# Designing a minibinder for O-acetyl-ADP-ribose deacetylase

The target is a bacterial O-acetyl-ADP-ribose deacetylase, a macrodomain protein: MMITYVKGNLLEDKAEALVNTVNTVGVMGKGIALAFKQAFPHNFRVYADACKTGTFGIGKILPVRDTNLLYGDKLIVNLPTKAHWRQPSEYEFVEAGLIALVDYLKANAVGSLALPALGCGNGGLRWDVVKPMIERYLEQFDIDIVVYEPL

The starting binder has 93 residues: SKPLEDMSKEELKKKAHNLAKQLRKSKDDDEKLDLMNQIIDVVKVLLENHGGGLDLEDTIKQAKQIEKFFREQLGKKADKQIKKLRKEVKKYE

The two are predicted to dock like this:
Amino acid sequence: MMITYVKGNLLEDKAEALVNTVNTVGVMGKGIALAFKQAFPHNFRVYADACKTGTFGIGKILPVRDTNLLYGDKLIVNLPTKAHWRQPSEYEFVEAGLIALVDYLKANAVGSLALPALGCGNGGLRWDVVKPMIERYLEQFDIDIVVYEPL
Amino acid sequence: SKPLEDMSKEELKKKAHNLAKQLRKSKDDDEKLDLMNQIIDVVKVLLENHGGGLDLEDTIKQAKQIEKFFREQLGKKADKQIKKLRKEVKKYE
Repeated sequence: MMITYVKGNLLEDKAEALVNTVNTVGVMGKGIALAFKQAFPHNFRVYADACKTGTFGIGKILPVRDTNLLYGDKLIVNLPTKAHWRQPSEYEFVEAGLIALVDYLKANAVGSLALPALGCGNGGLRWDVVKPMIERYLEQFDIDIVVYEPL
Repeated sequence: SKPLEDMSKEELKKKAHNLAKQLRKSKDDDEKLDLMNQIIDVVKVLLENHGGGLDLEDTIKQAKQIEKFFREQLGKKADKQIKKLRKEVKKYE
């Protein structure tokens, strides 16, 4: 299975599942996370509650079904790349999130997936390090996977 | 076809999404404007018949995203449709 790399607006992707990069303190304030908050407010409310109750953290993902009038029905997979929005992303957090995503994809029927360049925007991680990490974990799957390159 | 007033919230959401897909694919400005008007009609019914509490707030936020989408698709040619949508949303703000 070949992973496809594109540029553009992740929210417009036709994939069933969209990955959202988040912190673990319940704020979607900048970048792609802010766009997800605006487009998928139910997802934001579930995510914020999970952060508040401590049931969501580094090394876990939080999948939430939501809908948007422009983008349709989506499975939003919240994947933490930061502990706090004021801190940089860490490669270890991205890898732990990918492991959890792999476990989820093995246990659940997901027809297609789109994800951003995890931690490479405001998080500051290098794409030339994150790209092979994504490939290493996701190349095993037979579904359509689209990765949105950094700007 | 089924009147919008008789559609469920889920049917209306699916209709709006399908109209947006058609709008993105269209290469005809007049067709795009007609599709924009149809999307506005769906949003009107959602606000009138299915709005309340969090659902109303979410619909208002998504309508503002739709204004931005119309601008992206036709620029200033969408001004009338953007103004029309904004006027409908203001009734509920």

The site centres on the target loop Leu69, Leu70, Tyr71 and Gly72, preceded by strand residues Thr67 and Asn68. Nearby target helices supply Glu12, Gln38, Ala39, Pro41, His42 and Arg45. The binder meets this surface mainly with helices 1 and 3.

All structures and outcomes here come from computer prediction, with no laboratory measurement. Each variant changes the binder and is compared with the reference, the best design so far.

## Leucine 54 to asparagine, glutamine 62 to asparagine

Problem: Hypothetically, would these helix 3 changes make binding worse or better?

Solution: Better, by prediction, and this variant becomes the reference. Binder Asn54 rests against target Arg45, as leucine did. Binder Asn62 still touches target Asn68 and Leu69 and hydrogen-bonds to the Leu69 backbone. Binder Lys61 newly reaches target Pro41. The shorter side chain at 62 may let the helix sit closer, but neither change is isolated.

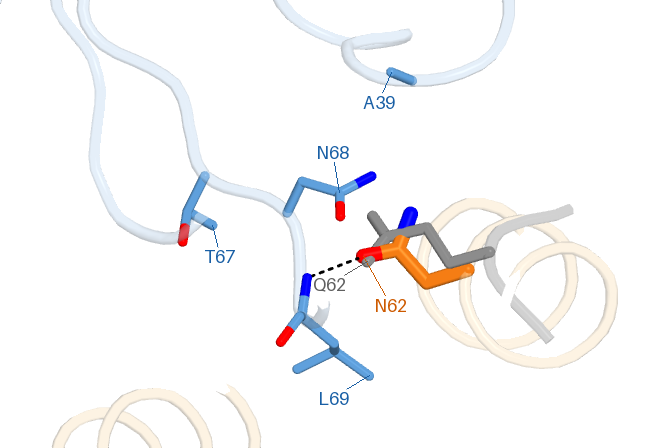
Glutamine 62 to asparagine, with the old side chain gray, the new one orange, and target Ala39, Thr67, Asn68 and Leu69 blue. Each close-up shows one of several predicted models, with close polar atoms joined by dashes; some don't hold up in repeat predictions, and the text doesn't count them.

## Lysine 13 to valine, isoleucine 66 to tyrosine

Problem: In which direction do these changes shift predicted affinity?

Solution: Sharply downward. Binder Val13, in helix 1, keeps target Leu69 but loses Thr67. Binder Tyr66, in helix 3, retains target Leu69 and Leu70 and adds a backbone hydrogen bond, yet binder Ala16 and Ala20 lose touch with those leucines. The ring may crowd the loop.

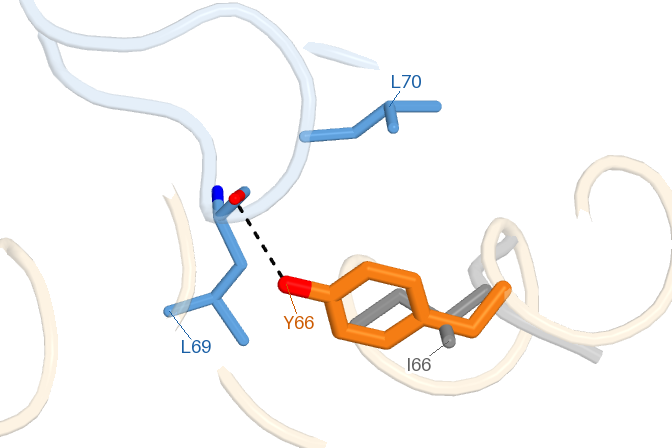
Isoleucine 66 to tyrosine, beside target Leu69 and Leu70.

## Lysine 13 to glutamate, asparagine 54 to glutamine

Problem: Do these changes weaken the modelled interaction?

Solution: No, it is essentially unaffected, and the reference stays. Binder Glu13 loses target Thr67, Gln54 still meets target Arg45, and binder Gln65 drops its hydrogen bond to target Gln38. Losing Thr67 appears cheap, casting suspicion on tyrosine in the previous variant.

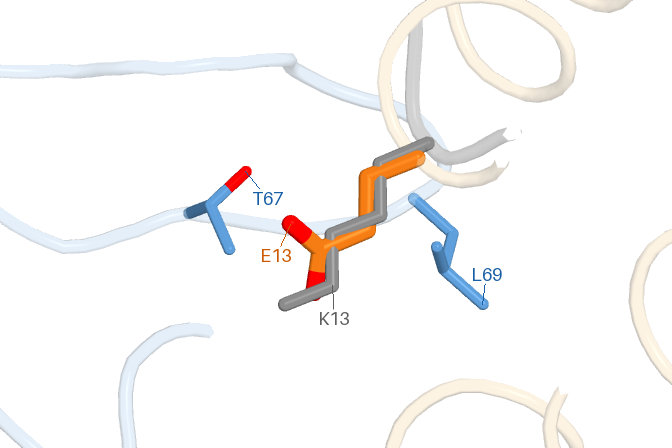
Lysine 13 to glutamate, near target Thr67 and Leu69.

## Isoleucine 66 to methionine, phenylalanine 69 to methionine

Problem: Would these helix 3 changes make binding worse or better?

Solution: Much worse, in the prediction. Both methionines keep their predecessors' partners: target Leu69 and Leu70 for position 66, and Leu70 for position 69. Only binder Ala20's contact with target Leu70 disappears. Contacts explain little here, though flexible chains may support the leucines less firmly.

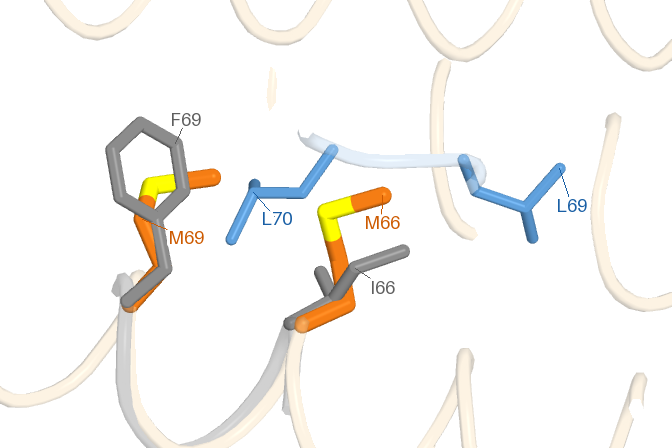
Isoleucine 66 and phenylalanine 69 to methionine, against target Leu69 and Leu70.

## Asparagine 54 to phenylalanine, isoleucine 66 to glutamine

Problem: Which way does affinity move with these changes?

Solution: Downward; predicted affinity drops. Binder Phe54 keeps target Arg45, but Gln66 loses target Leu69, and binder Ala20 loses target Leu70. A polar amide probably covers leucine poorly, and a new hydrogen bond from binder Asn62 to target Asn68 does not compensate.

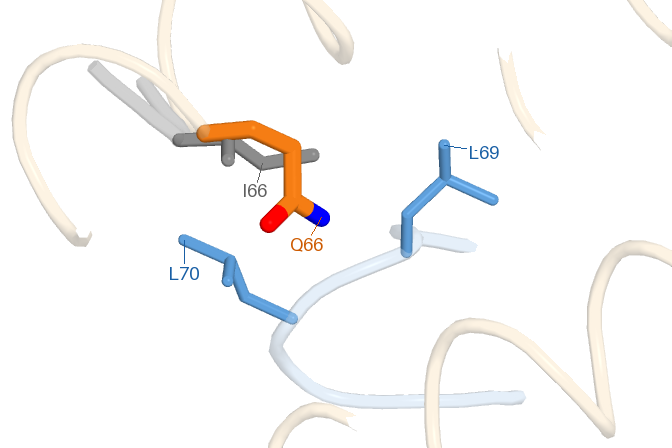
Isoleucine 66 to glutamine, beside target Leu69 and Leu70.

## Lysine 61 to leucine, glutamine 65 to isoleucine

Problem: Do these helix 3 changes weaken the interaction?

Solution: No, it is predicted to tighten, and this variant becomes the reference. Binder Leu61 takes over the contact with target Pro41. Binder Ile65 trades hydrogen bonds to target Gln38 and Asn68 for packing against Ala39 and Tyr71, while binder Asn62 picks up the Asn68 bond. Covering nonpolar surface plausibly outweighs the lost bonds, which include one from binder Arg24 to target Leu70.

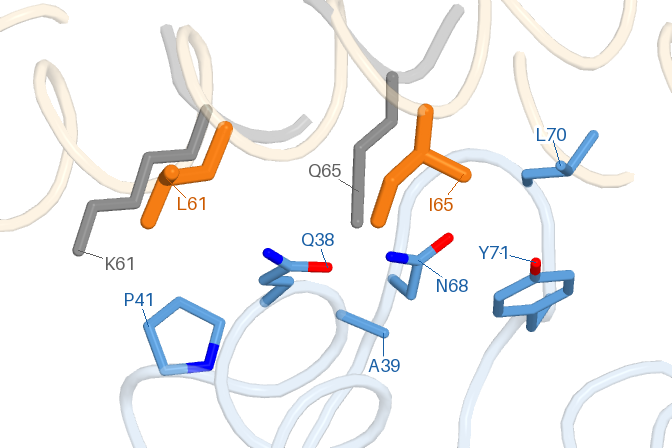
Glutamine 65 to isoleucine and lysine 61 to leucine, among target Gln38, Ala39, Pro41, Asn68 and Tyr71.

## Phenylalanine 69 to tyrosine, glutamate 72 to aspartate

Problem: Hypothetically, would these helix 3 changes worsen or improve binding?

Solution: They are predicted to worsen it greatly. Binder Tyr69 still lies on target Leu70, and Asp72 withdraws from the like-charged target Glu12, which ought to help. Binder His17 switches backbone partners on the loop. The added hydroxyl may be unwelcome, but the contacts leave the loss unexplained.

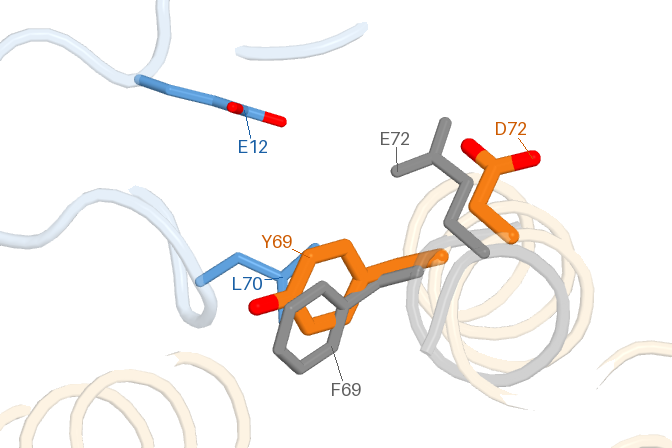
Phenylalanine 69 to tyrosine and glutamate 72 to aspartate, with target Glu12 and Leu70.

## Asparagine 54 to tyrosine, asparagine 62 to glutamine

Problem: Predict the direction in which these changes shift affinity.

Solution: Downward; affinity is expected to drop. Binder Tyr54 keeps target Arg45. Binder Gln62 holds the backbone of target Leu69 but loses the hydrogen bond to Asn68, and binder Ile65 slips off target Tyr71. Glutamine's extra carbon may disturb the fit.

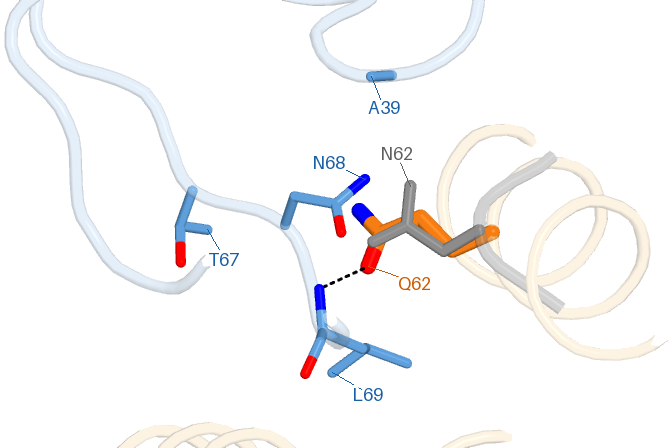
Asparagine 62 to glutamine, near target Ala39, Thr67, Asn68 and Leu69.

## Asparagine 54 to aspartate, isoleucine 66 to tryptophan

Problem: Do these changes weaken the predicted interaction?

Solution: Yes, severely. No reliable bound arrangement emerges, so new contacts cannot be read. Aspartate should suit the positive target Arg45, making tryptophan the likelier cause: it is far bulkier than the isoleucine that fitted against target Leu69.

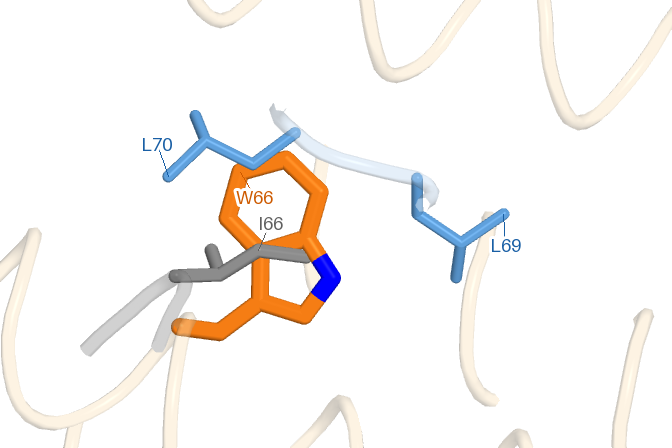
Isoleucine 66 to tryptophan, with target Leu69 and Leu70.

## Isoleucine 65 to methionine, isoleucine 66 to glutamate

Problem: Would changing these neighbours make binding worse or better?

Solution: Worse, according to the model. Binder Met65 preserves contact with target Ala39 and Tyr71, whereas Glu66 leaves target Leu69 for Leu70. This echoes glutamine at 66 and suggests that Leu69 needs a nonpolar partner there.

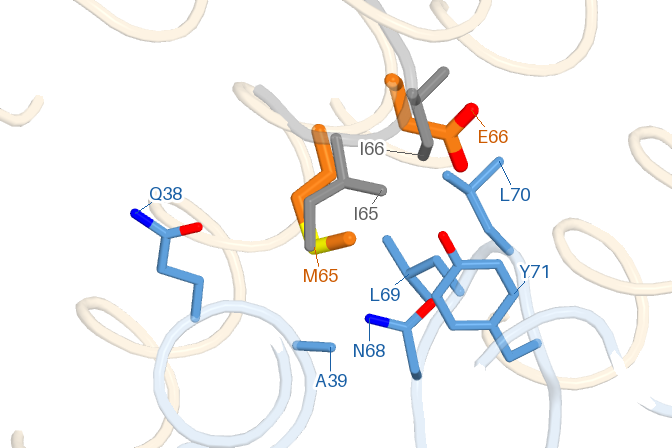
Isoleucine 65 to methionine and isoleucine 66 to glutamate, near target Ala39, Leu69, Leu70 and Tyr71.

## Alanine 20 to asparagine, glutamate 48 to lysine

Problem: In which direction do these changes, in helices 1 and 2, shift affinity?

Solution: Upward; predicted affinity rises, and this variant becomes the reference. Binder Ala20 only grazed target Leu70. Asn20 packs against it and hydrogen-bonds to the target Leu69 backbone, although binder Asn62 loses its bond to target Asn68. Position 48 makes no lasting target contact either way, so asparagine is the more plausible contributor.

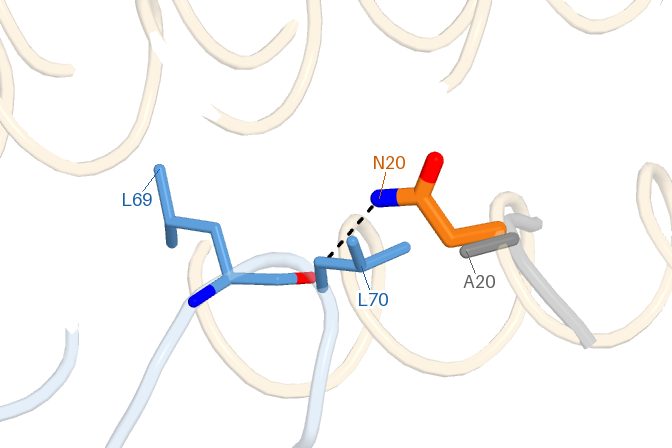
Alanine 20 to asparagine, beside target Leu69 and Leu70.

## Lysine 13 to glutamate, asparagine 54 to tyrosine

Problem: Do these changes weaken the interaction?

Solution: No, the prediction is essentially unaffected, and the reference stays. Binder Glu13 again gives up target Thr67, and Tyr54 keeps target Arg45. Tolerance of tyrosine here points to glutamine 62 as the problem in their earlier pairing.

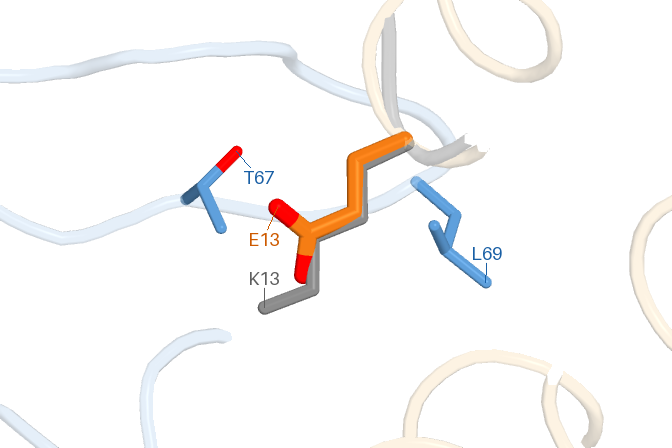
Lysine 13 to glutamate, with target Thr67 and Leu69.

## Leucine 61 to alanine, isoleucine 66 to leucine

Problem: Hypothetically, would these changes make binding worse or better?

Solution: Neither, by prediction, so the reference stays. Binder Ala61 still touches target Pro41, Leu66 still touches target Leu69, and binder Glu57 gains a salt bridge with target Arg45. Leucine probably serves because it shares isoleucine's size and branched, nonpolar character.

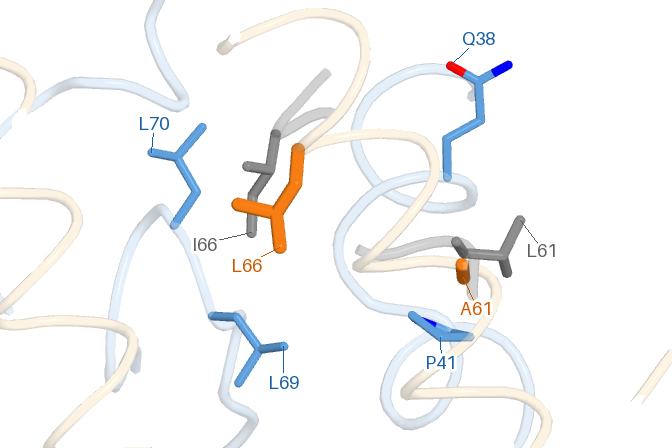
Isoleucine 66 to leucine and leucine 61 to alanine, near target Pro41, Leu69 and Leu70.

## Leucine 61 to aspartate, phenylalanine 69 to tyrosine

Problem: Which way do these changes move computed affinity?

Solution: Downward. Binder Asp61 merely brushes target Gln38 and Pro41, and a carboxylate is poor cover for a proline ring. Binder Tyr69 keeps target Leu70 but appears in a second weaker variant, so either change could be responsible.

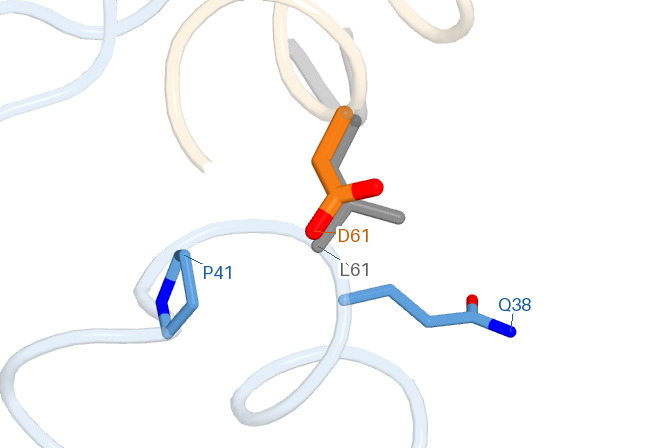
Leucine 61 to aspartate, near target Gln38 and Pro41.

## Asparagine 20 to aspartate, glutamate 57 to aspartate

Problem: Do these changes weaken the modelled interaction?

Solution: Yes, they weaken it. Binder Asp20 keeps target Leu70 but loses the hydrogen bond to the Leu69 backbone, probably because aspartate cannot donate to a carbonyl. In helix 3, binder Asp57 loses a marginal contact with target Arg45, and Ile65 leaves target Tyr71.

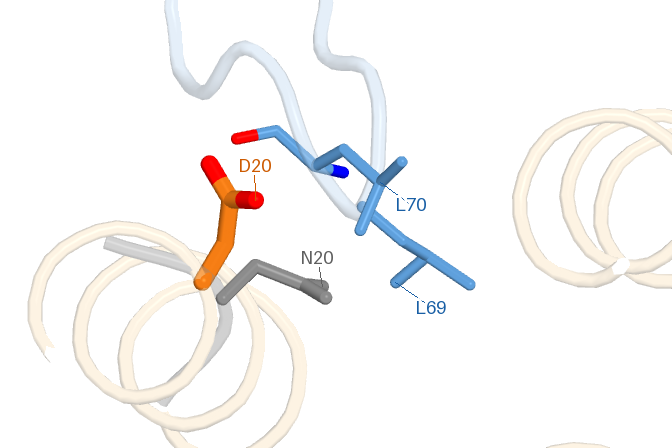
Asparagine 20 to aspartate, beside target Leu69 and Leu70.

## Asparagine 20 to leucine, phenylalanine 69 to leucine

Problem: Would these changes make binding worse or better?

Solution: Worse, in the model. Binder Leu20 touches target Leu69 and Leu70, but its side chain cannot hydrogen-bond. The leucine at binder position 69 keeps target Leu70. Binder His17 loses its backbone-to-backbone bond with target Leu69 and its packing against Tyr71 and Gly72, suggesting a disturbed grip on the loop.

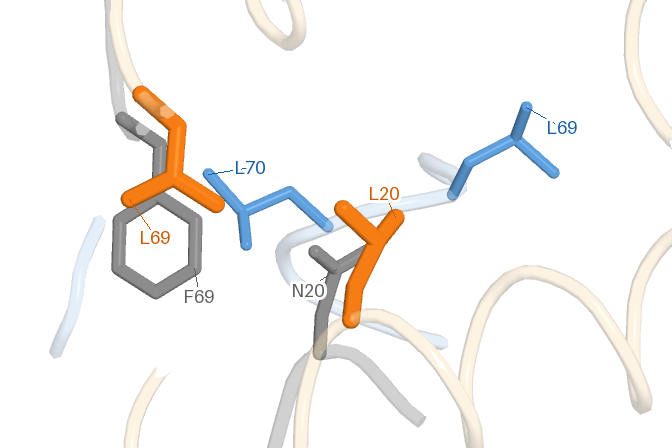
Asparagine 20 and phenylalanine 69 to leucine, against target Leu69 and Leu70.

## Leucine 46 to valine, asparagine 62 to valine

Problem: Predict the direction in which these changes shift affinity.

Solution: Steeply downward, as computed. Binder Val46, in helix 2, scarcely reaches target Leu69, which leucine packed against. Binder Val62 loses the hydrogen bond to that residue's backbone. Binder Ile66 also loses target Leu69, and Ile65 shifts from target Tyr71 to Gln38. The pocket around Leu69 seems to loosen on several sides.

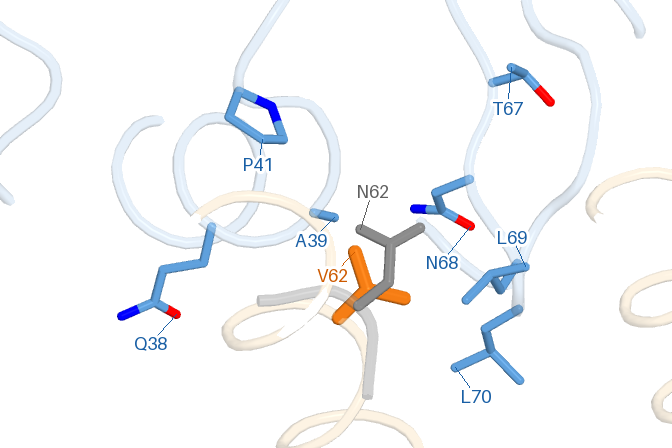
Asparagine 62 to valine, near target Thr67, Asn68, Leu69 and Leu70.

## Lysine 13 to proline, asparagine 62 to glutamate

Problem: Do these changes weaken the interaction?

Solution: Yes, the predicted interaction weakens. Binder Pro13 loses target Thr67, a loss tolerated before, while Glu62 keeps asparagine's contacts with target Asn68 and Leu69. The contacts do not explain the result; proline may strain helix 1, or the longer, charged glutamate may fit poorly.

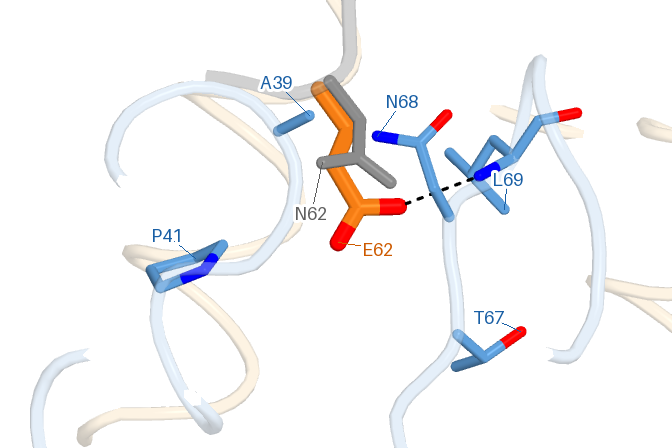
Asparagine 62 to glutamate, near target Thr67, Asn68 and Leu69.

## What the target wants from a binder

The best design carries Asn20, Lys48, Asn54, Leu61, Asn62 and Ile65, and is predicted to bind far better than the start: SKPLEDMSKEELKKKAHNLNKQLRKSKDDDEKLDLMNQIIDVVKVLLKNHGGGNDLEDTILNAKIIEKFFREQLGKKADKQIKKLRKEVKKYE

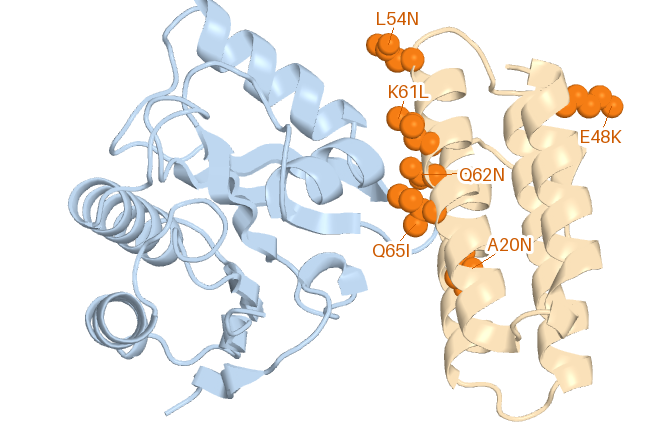
The final complex, with the target pale blue, the binder pale orange, and side chains that differ from the start as orange spheres.

The predictions favor enclosing target Leu69 with binder Ala16, Leu46 and Ile66 while hydrogen-bonding to its backbone through Asn20, Asn62 and the backbone of His17. Binder Phe69 covers target Leu70, Ile65 covers Ala39 and Tyr71, and a nonpolar residue at 61 covers Pro41. Binder Asp58 pairs with target Arg45 throughout the starting and final designs, though it is never varied.

Binder positions 13 and 54 look more permissive, accepting glutamate at 13 and glutamine or tyrosine at 54. Position 66 appears to need isoleucine or leucine. The predictions argue against aromatic, polar or flexible side chains there, against aspartate at 61, and against shortening Leu46 or replacing Asn20, Asn62 or Phe69. Because changes come in pairs, each single-position preference remains an inference.